The target was a PPOX class F420-dependent oxidoreductase of the TIGR03668 family, from an unclassified member of the Chloroflexota. Its binding site combined nonpolar strand and loop residues with a stretch rich in lysine and arginine.

Target sequence, possibly a single domain: MSPSDDLLQQARVAHLATADPTGRPHVVPVCFAYVDRTIYTPLDLKPKRTSDPRRLRRVRNVLANGRAALVVDHYDEDWSRLSYVFVEGAAALVADAEEERRAVEALKAKYEQYRTVPIVGILRVRAERIVSWP

Starting minibinder, 72 residues: MYVSVEDMKKLIYKLANAYVEKNGLSEFQETDARDLADDFVEELQAKSTGGEVKLEDAEKIYQEAMDAFEED

This is the structural model for those sequences.
Amino acid sequence: MSPSDDLLQQARVAHLATADPTGRPHVVPVCFAYVDRTIYTPLDLKPKRTSDPRRLRRVRNVLANGRAALVVDHYDEDWSRLSYVFVEGAAALVADAEEERRAVEALKAKYEQYRTVPIVGILRVRAERIVSWP
Amino acid sequence: MYVSVEDMKKLIYKLANAYVEKNGLSEFQETDARDLADDFVEELQAKSTGGEVKLEDAEKIYQEAMDAFEED
């Protein structure tokens, strides 16, 4: 397994970047799972009477242009130990039931909290480009 | 009848903050809750003129925010 695959499997937080049609950036921390060169990140804020994840900025941005990027990094005061992985590619809401099931299973395996916190949707990012350092 | 945009913003953020505090949200969920509150505030501002908004529009947006931040 490559060093970039190791960091994507082990890291708990990624920073997901999206932009609206005018180029306005949006960056937030997310949980994620990496499976078959695809990043899956859950949507888990569910107001009772408005359960439309499309109001979330990252969802609106992905629906508008179908692109996202993310970075996972490790900071250390010893700079010889710094590392990161950058991923970018096509993004979408997961629509296929089998893909959604696999993504949910991966997220529950990685994060105990999702055994009780409902997942109301999944964004995916296909890993079209992966860049790592070192 | 018109109401202050700033007053309505405070009410909307108060809903989001109360939701965050009451539900013991994770850092990820707190970020989403505040992002959602910002979305409601942007909607309010889009309907405003001179720092004021029609009461009817404010009530609709506030009701949507209350519904969004209501826990079960």

The binder initially docked mainly through helix 2. Its Phe28 and Thr31 lay against the target's Val28 to Cys31 segment, while its Asp32, Asp39, Glu42 and Glu43 formed salt bridges with target arginines. All structures and binding outcomes were computed, and none was measured. Each mutant was compared with its parent, the best design up to that point.

## Mutant 1

Leu36→Tyr, Asp39→Ser and Glu71→Asn together improved predicted binding. On helix 2, Leu36 had contacted only target Arg55, whereas Tyr36 also reached Pro47 and Leu56 and hydrogen-bonded to the Leu45 backbone. Binder Ser39 replaced salt bridges to target Arg55 and Arg60 with a hydrogen bond to Arg55, and binder Asn71 made no lasting contact. All three mutations were retained, their contributions unresolved.

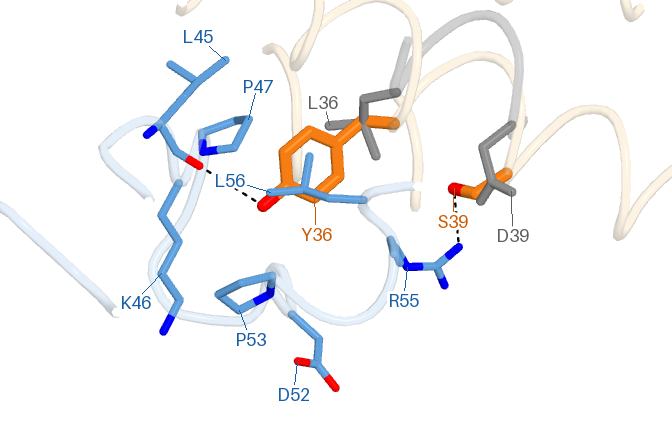
Leu36→Tyr and Asp39→Ser, with old side chains gray, new ones orange, and target residues, including Leu45, Pro47 and Arg55, blue. These views use one predicted model apiece and draw its polar contacts as dashes; the text follows the consensus of the predictions, so the two can differ.

## Mutant 2

Glu27→Arg, Phe40→Trp and Asp67→Ala, placed in the parent, left predicted binding about where it was. Trp40 rested against target Arg55 as phenylalanine had, and binder positions 27 and 67 remained marginal to the interface. The parent was kept.

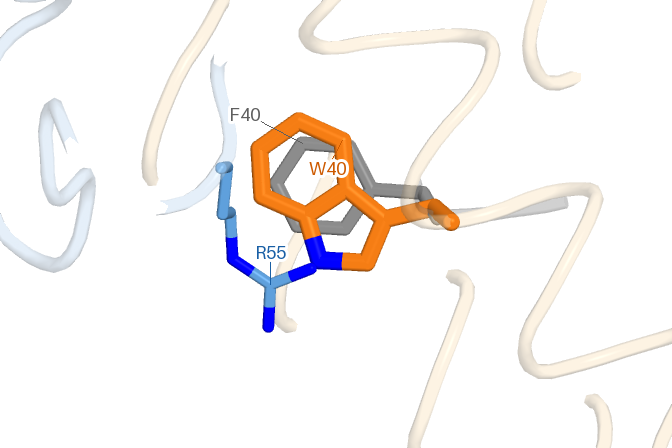
Phe40→Trp beside target Arg55.

## Mutant 3

Phe40→Tyr was predicted to bind more tightly than the parent and was adopted. The ring still lay against target Arg55, and no hydrogen bond from the new hydroxyl explained the gain. Elsewhere, binder Phe28, Gln29 and Asp32 acquired contacts with target Asp44, suggesting better seating of helix 2.

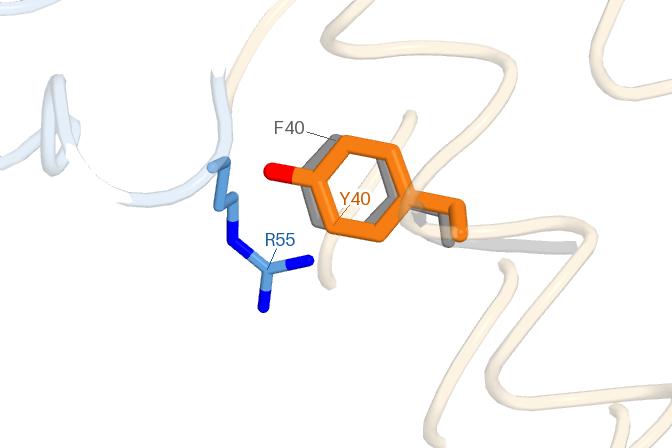
Phe40→Tyr beside target Arg55.

## Mutant 4

For this binder, Thr31→Ile helped predicted binding. Threonine on helix 2 had met only target Val28, while isoleucine also reached Pro29. A larger side chain without a hydroxyl probably suited this nonpolar patch, and it was carried forward.

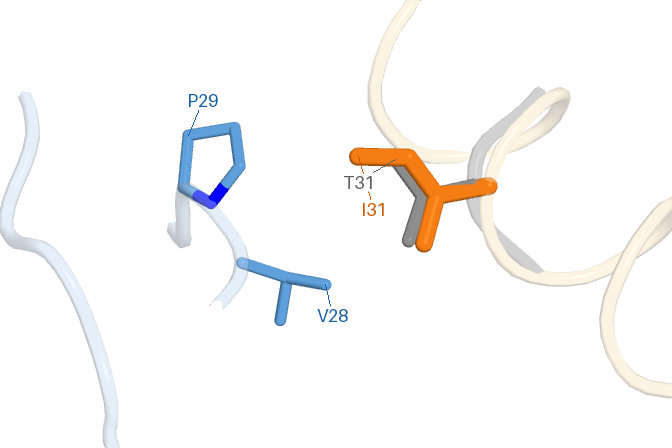
Thr31→Ile with target Val28 and Pro29.

## Mutant 5

Predicted affinity for Phe28→Glu, Tyr36→Glu and Ser39→Glu was severely compromised. The mutant could not be reliably positioned on the target and was discarded. In the parent, Phe28 had covered target Pro29, Val30 and Cys31, and Tyr36 had met target Pro47 and Leu56. Carboxylates presumably could not replace these rings, despite the site's positive charge.

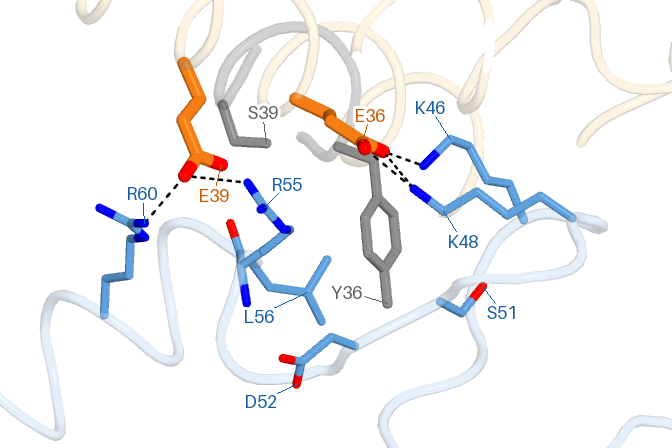
Tyr36→Glu and Ser39→Glu with target residues including Lys48, Arg55 and Arg60.

## Mutant 6

Ile31→Met, Tyr36→Glu and Tyr40→Phe greatly weakened predicted binding and were not kept. Binder Met31 and Phe40 preserved their predecessors' contacts, but Glu36 lost the hydrogen bond to target Leu45 and only grazed the site. Binder Tyr19 and Leu25 also left Leu45. Glu36 was the likeliest cause, although the favorable change at position 40 had been undone too.

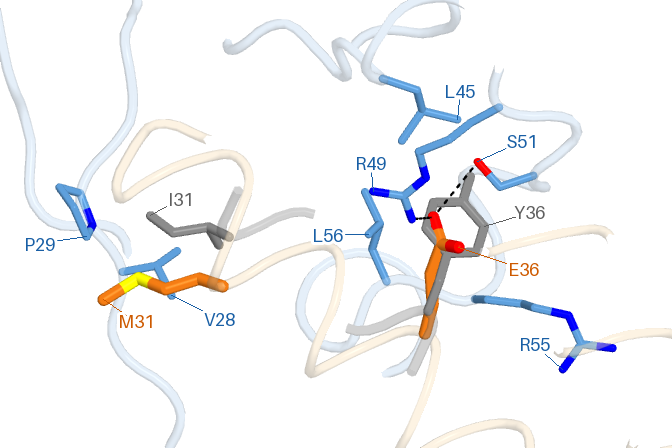
Tyr36→Glu and Ile31→Met with target residues including Val28, Pro29, Leu45 and Arg55.

## Mutant 7

Introducing Leu25→Lys, Glu27→Phe and Phe28→Trp shifted modelled binding very unfavorably, and the parent stood. Binder Phe27 gained contact with target Pro29, and binder Trp28 hydrogen-bonded to that proline's backbone. However, loop residue Lys25 lost leucine's contact with target Leu45, as did binder Tyr19 and Gln29. Uncovering this nonpolar residue may have outweighed the gains.

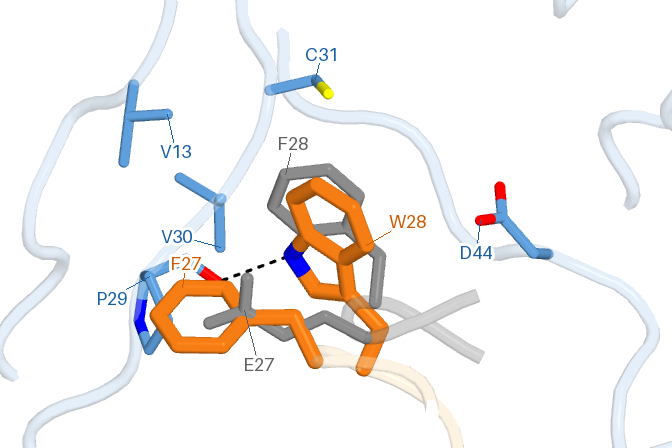
Phe28→Trp and Glu27→Phe with target residues including Pro29, Val30 and Cys31.

## Mutant 8

With Tyr19→Phe, Ile31→Thr and Glu42→Gly, binding was expected to be looser than the parent's. On helix 1, Phe19 still met target Leu45 and Pro47. Binder Thr31, however, gave up target Pro29, and binder Gly42 lost the salt bridges to target Arg57 and Arg60. Either loss could have mattered, as could glycine's poor helix propensity. None of the mutations was retained.

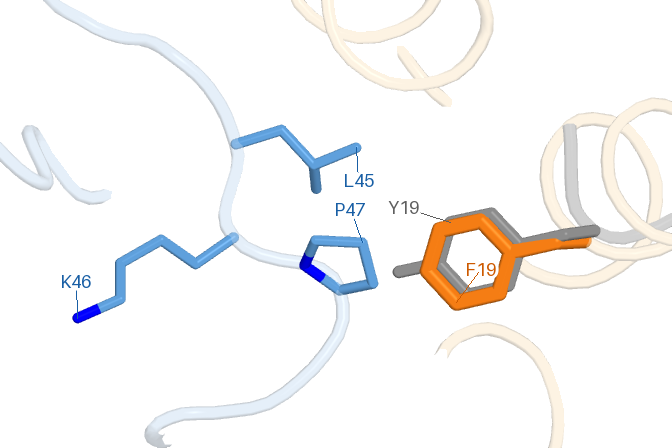
Tyr19→Phe with target Leu45, Lys46 and Pro47.

## Mutant 9

Ile31→Thr, Asp32→Glu and Asp35→Lys strongly hindered predicted binding and were dropped. No dependable bound arrangement emerged. The parent's Asp32 had paired with target Arg58 and hydrogen-bonded to the Asp44 and Leu45 backbone, while its Asp35 had bonded to the target Arg57 backbone. Lengthening one acid and placing lysine among arginines plausibly disrupted this network.

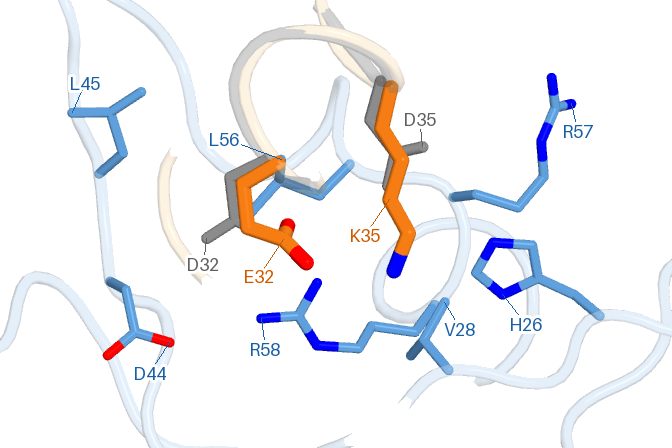
Asp32→Glu and Asp35→Lys, laid onto the parent's pose, near target Asp44, Leu45, Arg57 and Arg58.

## Mutant 10

Computed affinity for Glu27→Met was improved, making this mutant the parent. Near the start of helix 2, glutamate had only skimmed target Pro29, whereas methionine settled against it. The flexible nonpolar chain likely matched the proline ring better, even though binder Gln29 lost contact with target Leu45.

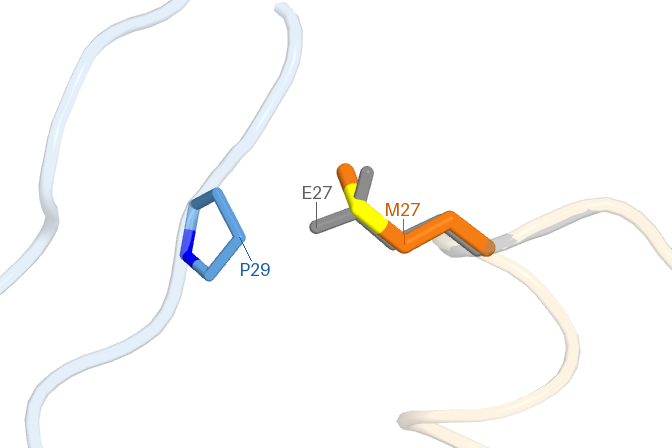
Glu27→Met beside target Pro29.

## Mutant 11

Asn71→Gly had no appreciable effect on predicted binding and was not adopted. Either residue in the binder's terminal loop merely brushed target Lys48, so there was apparently little to lose.

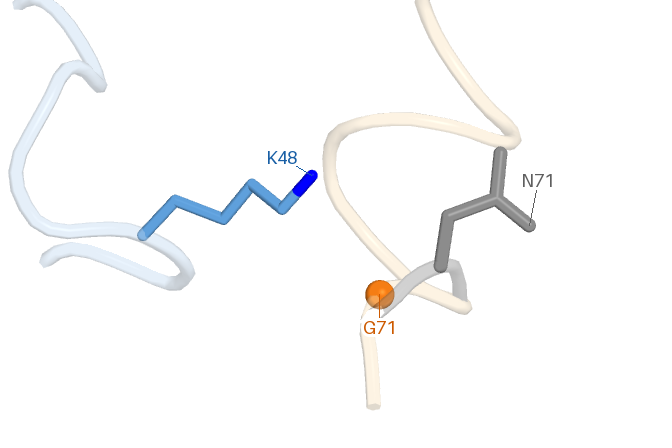
Asn71→Gly near target Lys48.

## Mutant 12

Tyr36→Phe, placed in the parent, shifted predicted binding unfavorably. The ring kept its contacts with target Pro47, Arg55 and Leu56 but could no longer hydrogen-bond to the Leu45 backbone. This single mutation pointed to a contribution from the hydroxyl itself, and tyrosine stayed.

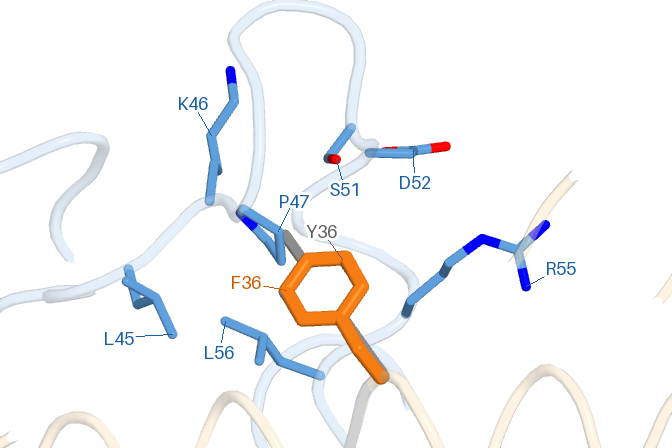
Tyr36→Phe with target residues including Leu45, Pro47, Arg55 and Leu56.

## Mutant 13

Ser26→Asn, Ala68→Met and Asp72→Gly gave a complex modelled as tighter than the parent's, and all were retained. On helix 3, Met68 lay against target Pro47, which alanine had scarcely reached. The binder's loop residues Asn26 and Gly72 only grazed target Val117 and Lys48, respectively. The added nonpolar contact was a plausible but unisolated cause of the gain, which came despite a lost salt bridge between binder Glu64 and target Arg55.

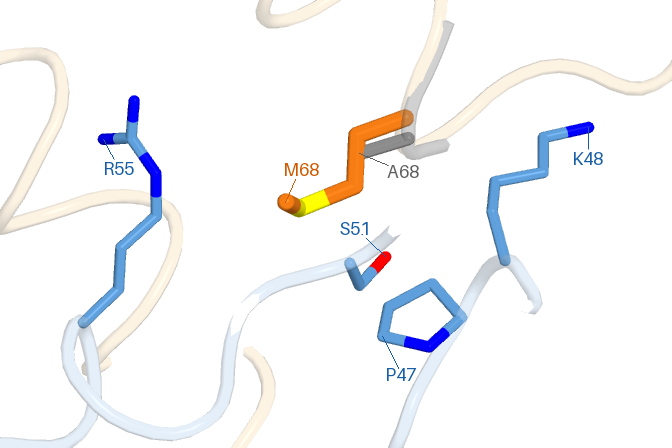
Ala68→Met with target Pro47, Lys48, Ser51 and Arg55.

## Mutant 14

In this binder, Asn71→Glu hindered predicted binding, so asparagine remained. Both residues had only glancing contact with target Lys48, which did not explain the result. Farther away, binder Tyr19 lost target Pro47 and binder Phe28 lost target Asp44, suggesting an indirect effect.

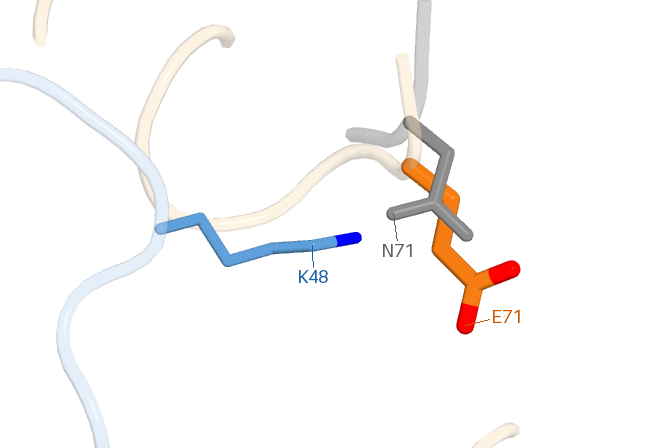
Asn71→Glu near target Lys48.

## Mutant 15

Predicted affinity for Tyr36→Ile was heavily compromised, and the mutant was set aside. Isoleucine touched target Leu45, Arg55 and Leu56 but lost both Pro47 and the backbone hydrogen bond. The penalty was larger than with phenylalanine, implying that the ring's reach mattered as well as its hydroxyl.

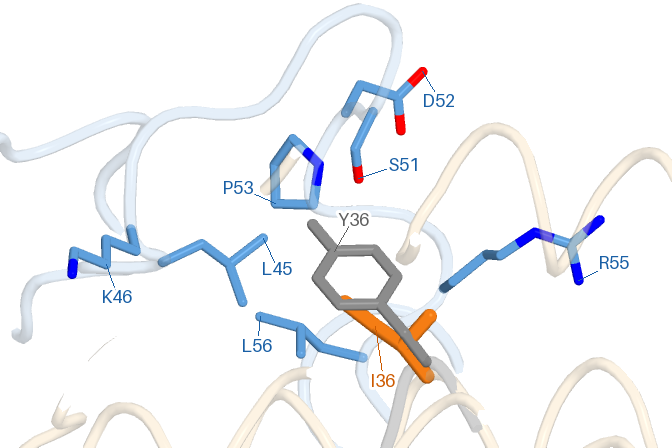
Tyr36→Ile with target residues including Leu45, Arg55 and Leu56.

## Mutant 16

Tyr19→Phe, Met27→Ile and Asp32→Tyr sharply weakened computed binding and were rejected. Binder Tyr32 found a hydrogen bond to the target Pro42 backbone, but forfeited those to Asp44 and Leu45 along with the Arg58 salt bridge. Binder Ile27 lost target Pro29, while binder Phe19 kept its contacts. Removal of the aspartate's network probably contributed, though it was not tested alone.

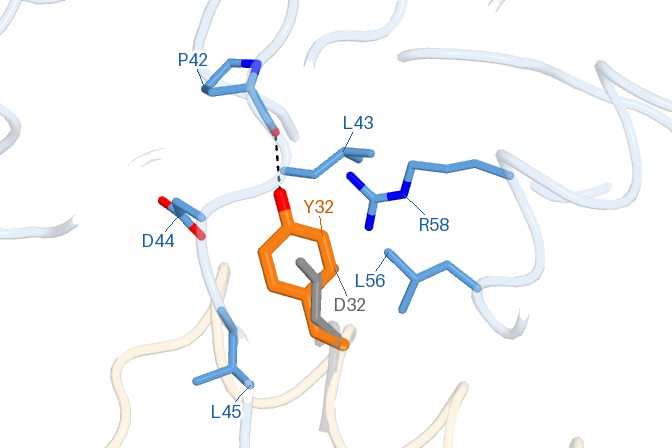
Asp32→Tyr with target residues including Pro42, Asp44, Leu45 and Arg58.

## Mutant 17

Adding Tyr36→Trp, Ser39→Pro and Glu43→Arg caused a large unfavorable shift in predicted binding, and the parent was kept. All three positions lost contact with target Arg55, and the bulkier Trp36 met only target Leu45. Proline may also have distorted helix 2, and binder Arg43 brought a like charge where a salt bridge had been.

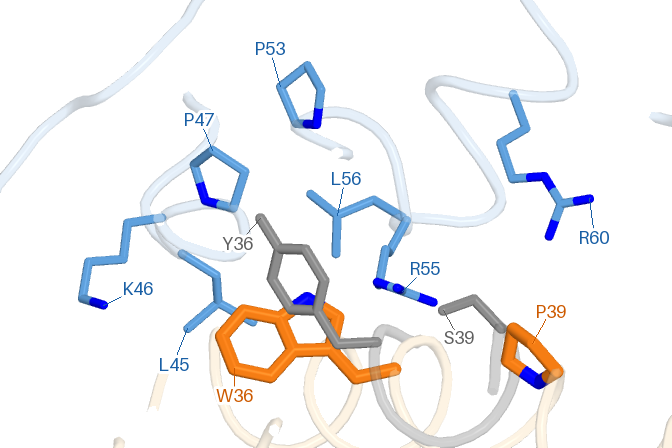
Tyr36→Trp and Ser39→Pro with target residues including Leu45, Arg55 and Arg60.

## Mutant 18

The combination of Leu25→Met, Asp35→Glu and Ser39→Gln was predicted to bind more loosely than the parent and was not adopted. Binder Met25 still met target Leu45. Binder Glu35 gained a hydrogen bond to target His26 but left Leu56, and binder Gln39 lost serine's hydrogen bond to target Arg55. The shorter polar side chains may have fitted this face better.

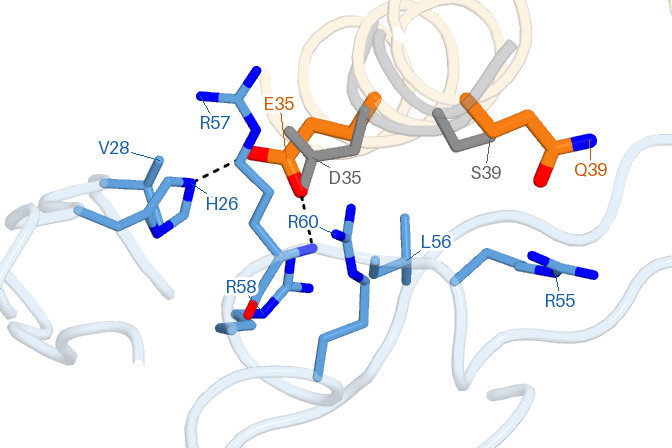
Asp35→Glu and Ser39→Gln with target residues including His26, Arg55, Leu56 and Arg57.

## Final design and site preferences

Mutant 13 was the best design overall, with far better predicted binding than the start. It carried Ser26→Asn, Glu27→Met, Thr31→Ile, Leu36→Tyr, Asp39→Ser, Phe40→Tyr, Ala68→Met, Glu71→Asn and Asp72→Gly.

Final sequence: MYVSVEDMKKLIYKLANAYVEKNGLNMFQEIDARDYADSYVEELQAKSTGGEVKLEDAEKIYQEAMDMFENG

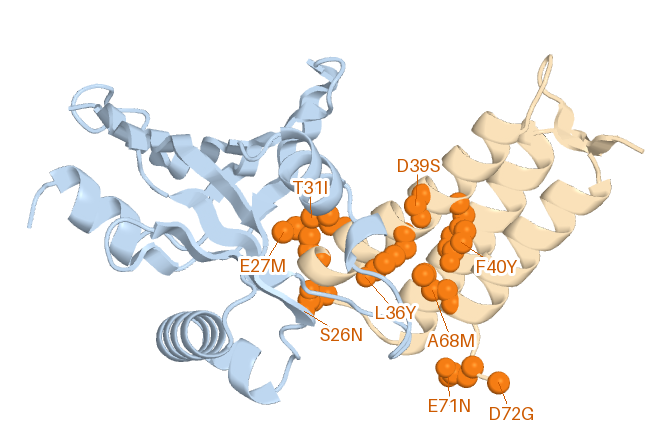
The final complex, with the target pale blue, the binder pale orange, and side chains differing from the start as orange spheres.

The predictions favored an interface carried by helix 2, with the clearest preference for tyrosine at position 36, where the ring met target Pro47, Arg55 and Leu56 and the hydroxyl reached the Leu45 backbone. Nonpolar binder residues Met27, Phe28 and Ile31 suited the patch around target Pro29, while binder Tyr19, Leu25 and Met68 covered target Leu45 and Pro47. Facing the target's arginines, the favored binder residues were short acids at 32 and 35, serine at 39, tyrosine at 40 and glutamates at 42 and 43, although of these only position 40 was tested alone.

The predictions disfavored phenylalanine or isoleucine at binder position 36 and glutamate at 71. Combined mutations also argued, less directly, against charges at 25, 28 or 36, longer side chains at 32, positive charges facing the arginines, and proline or glycine within helix 2.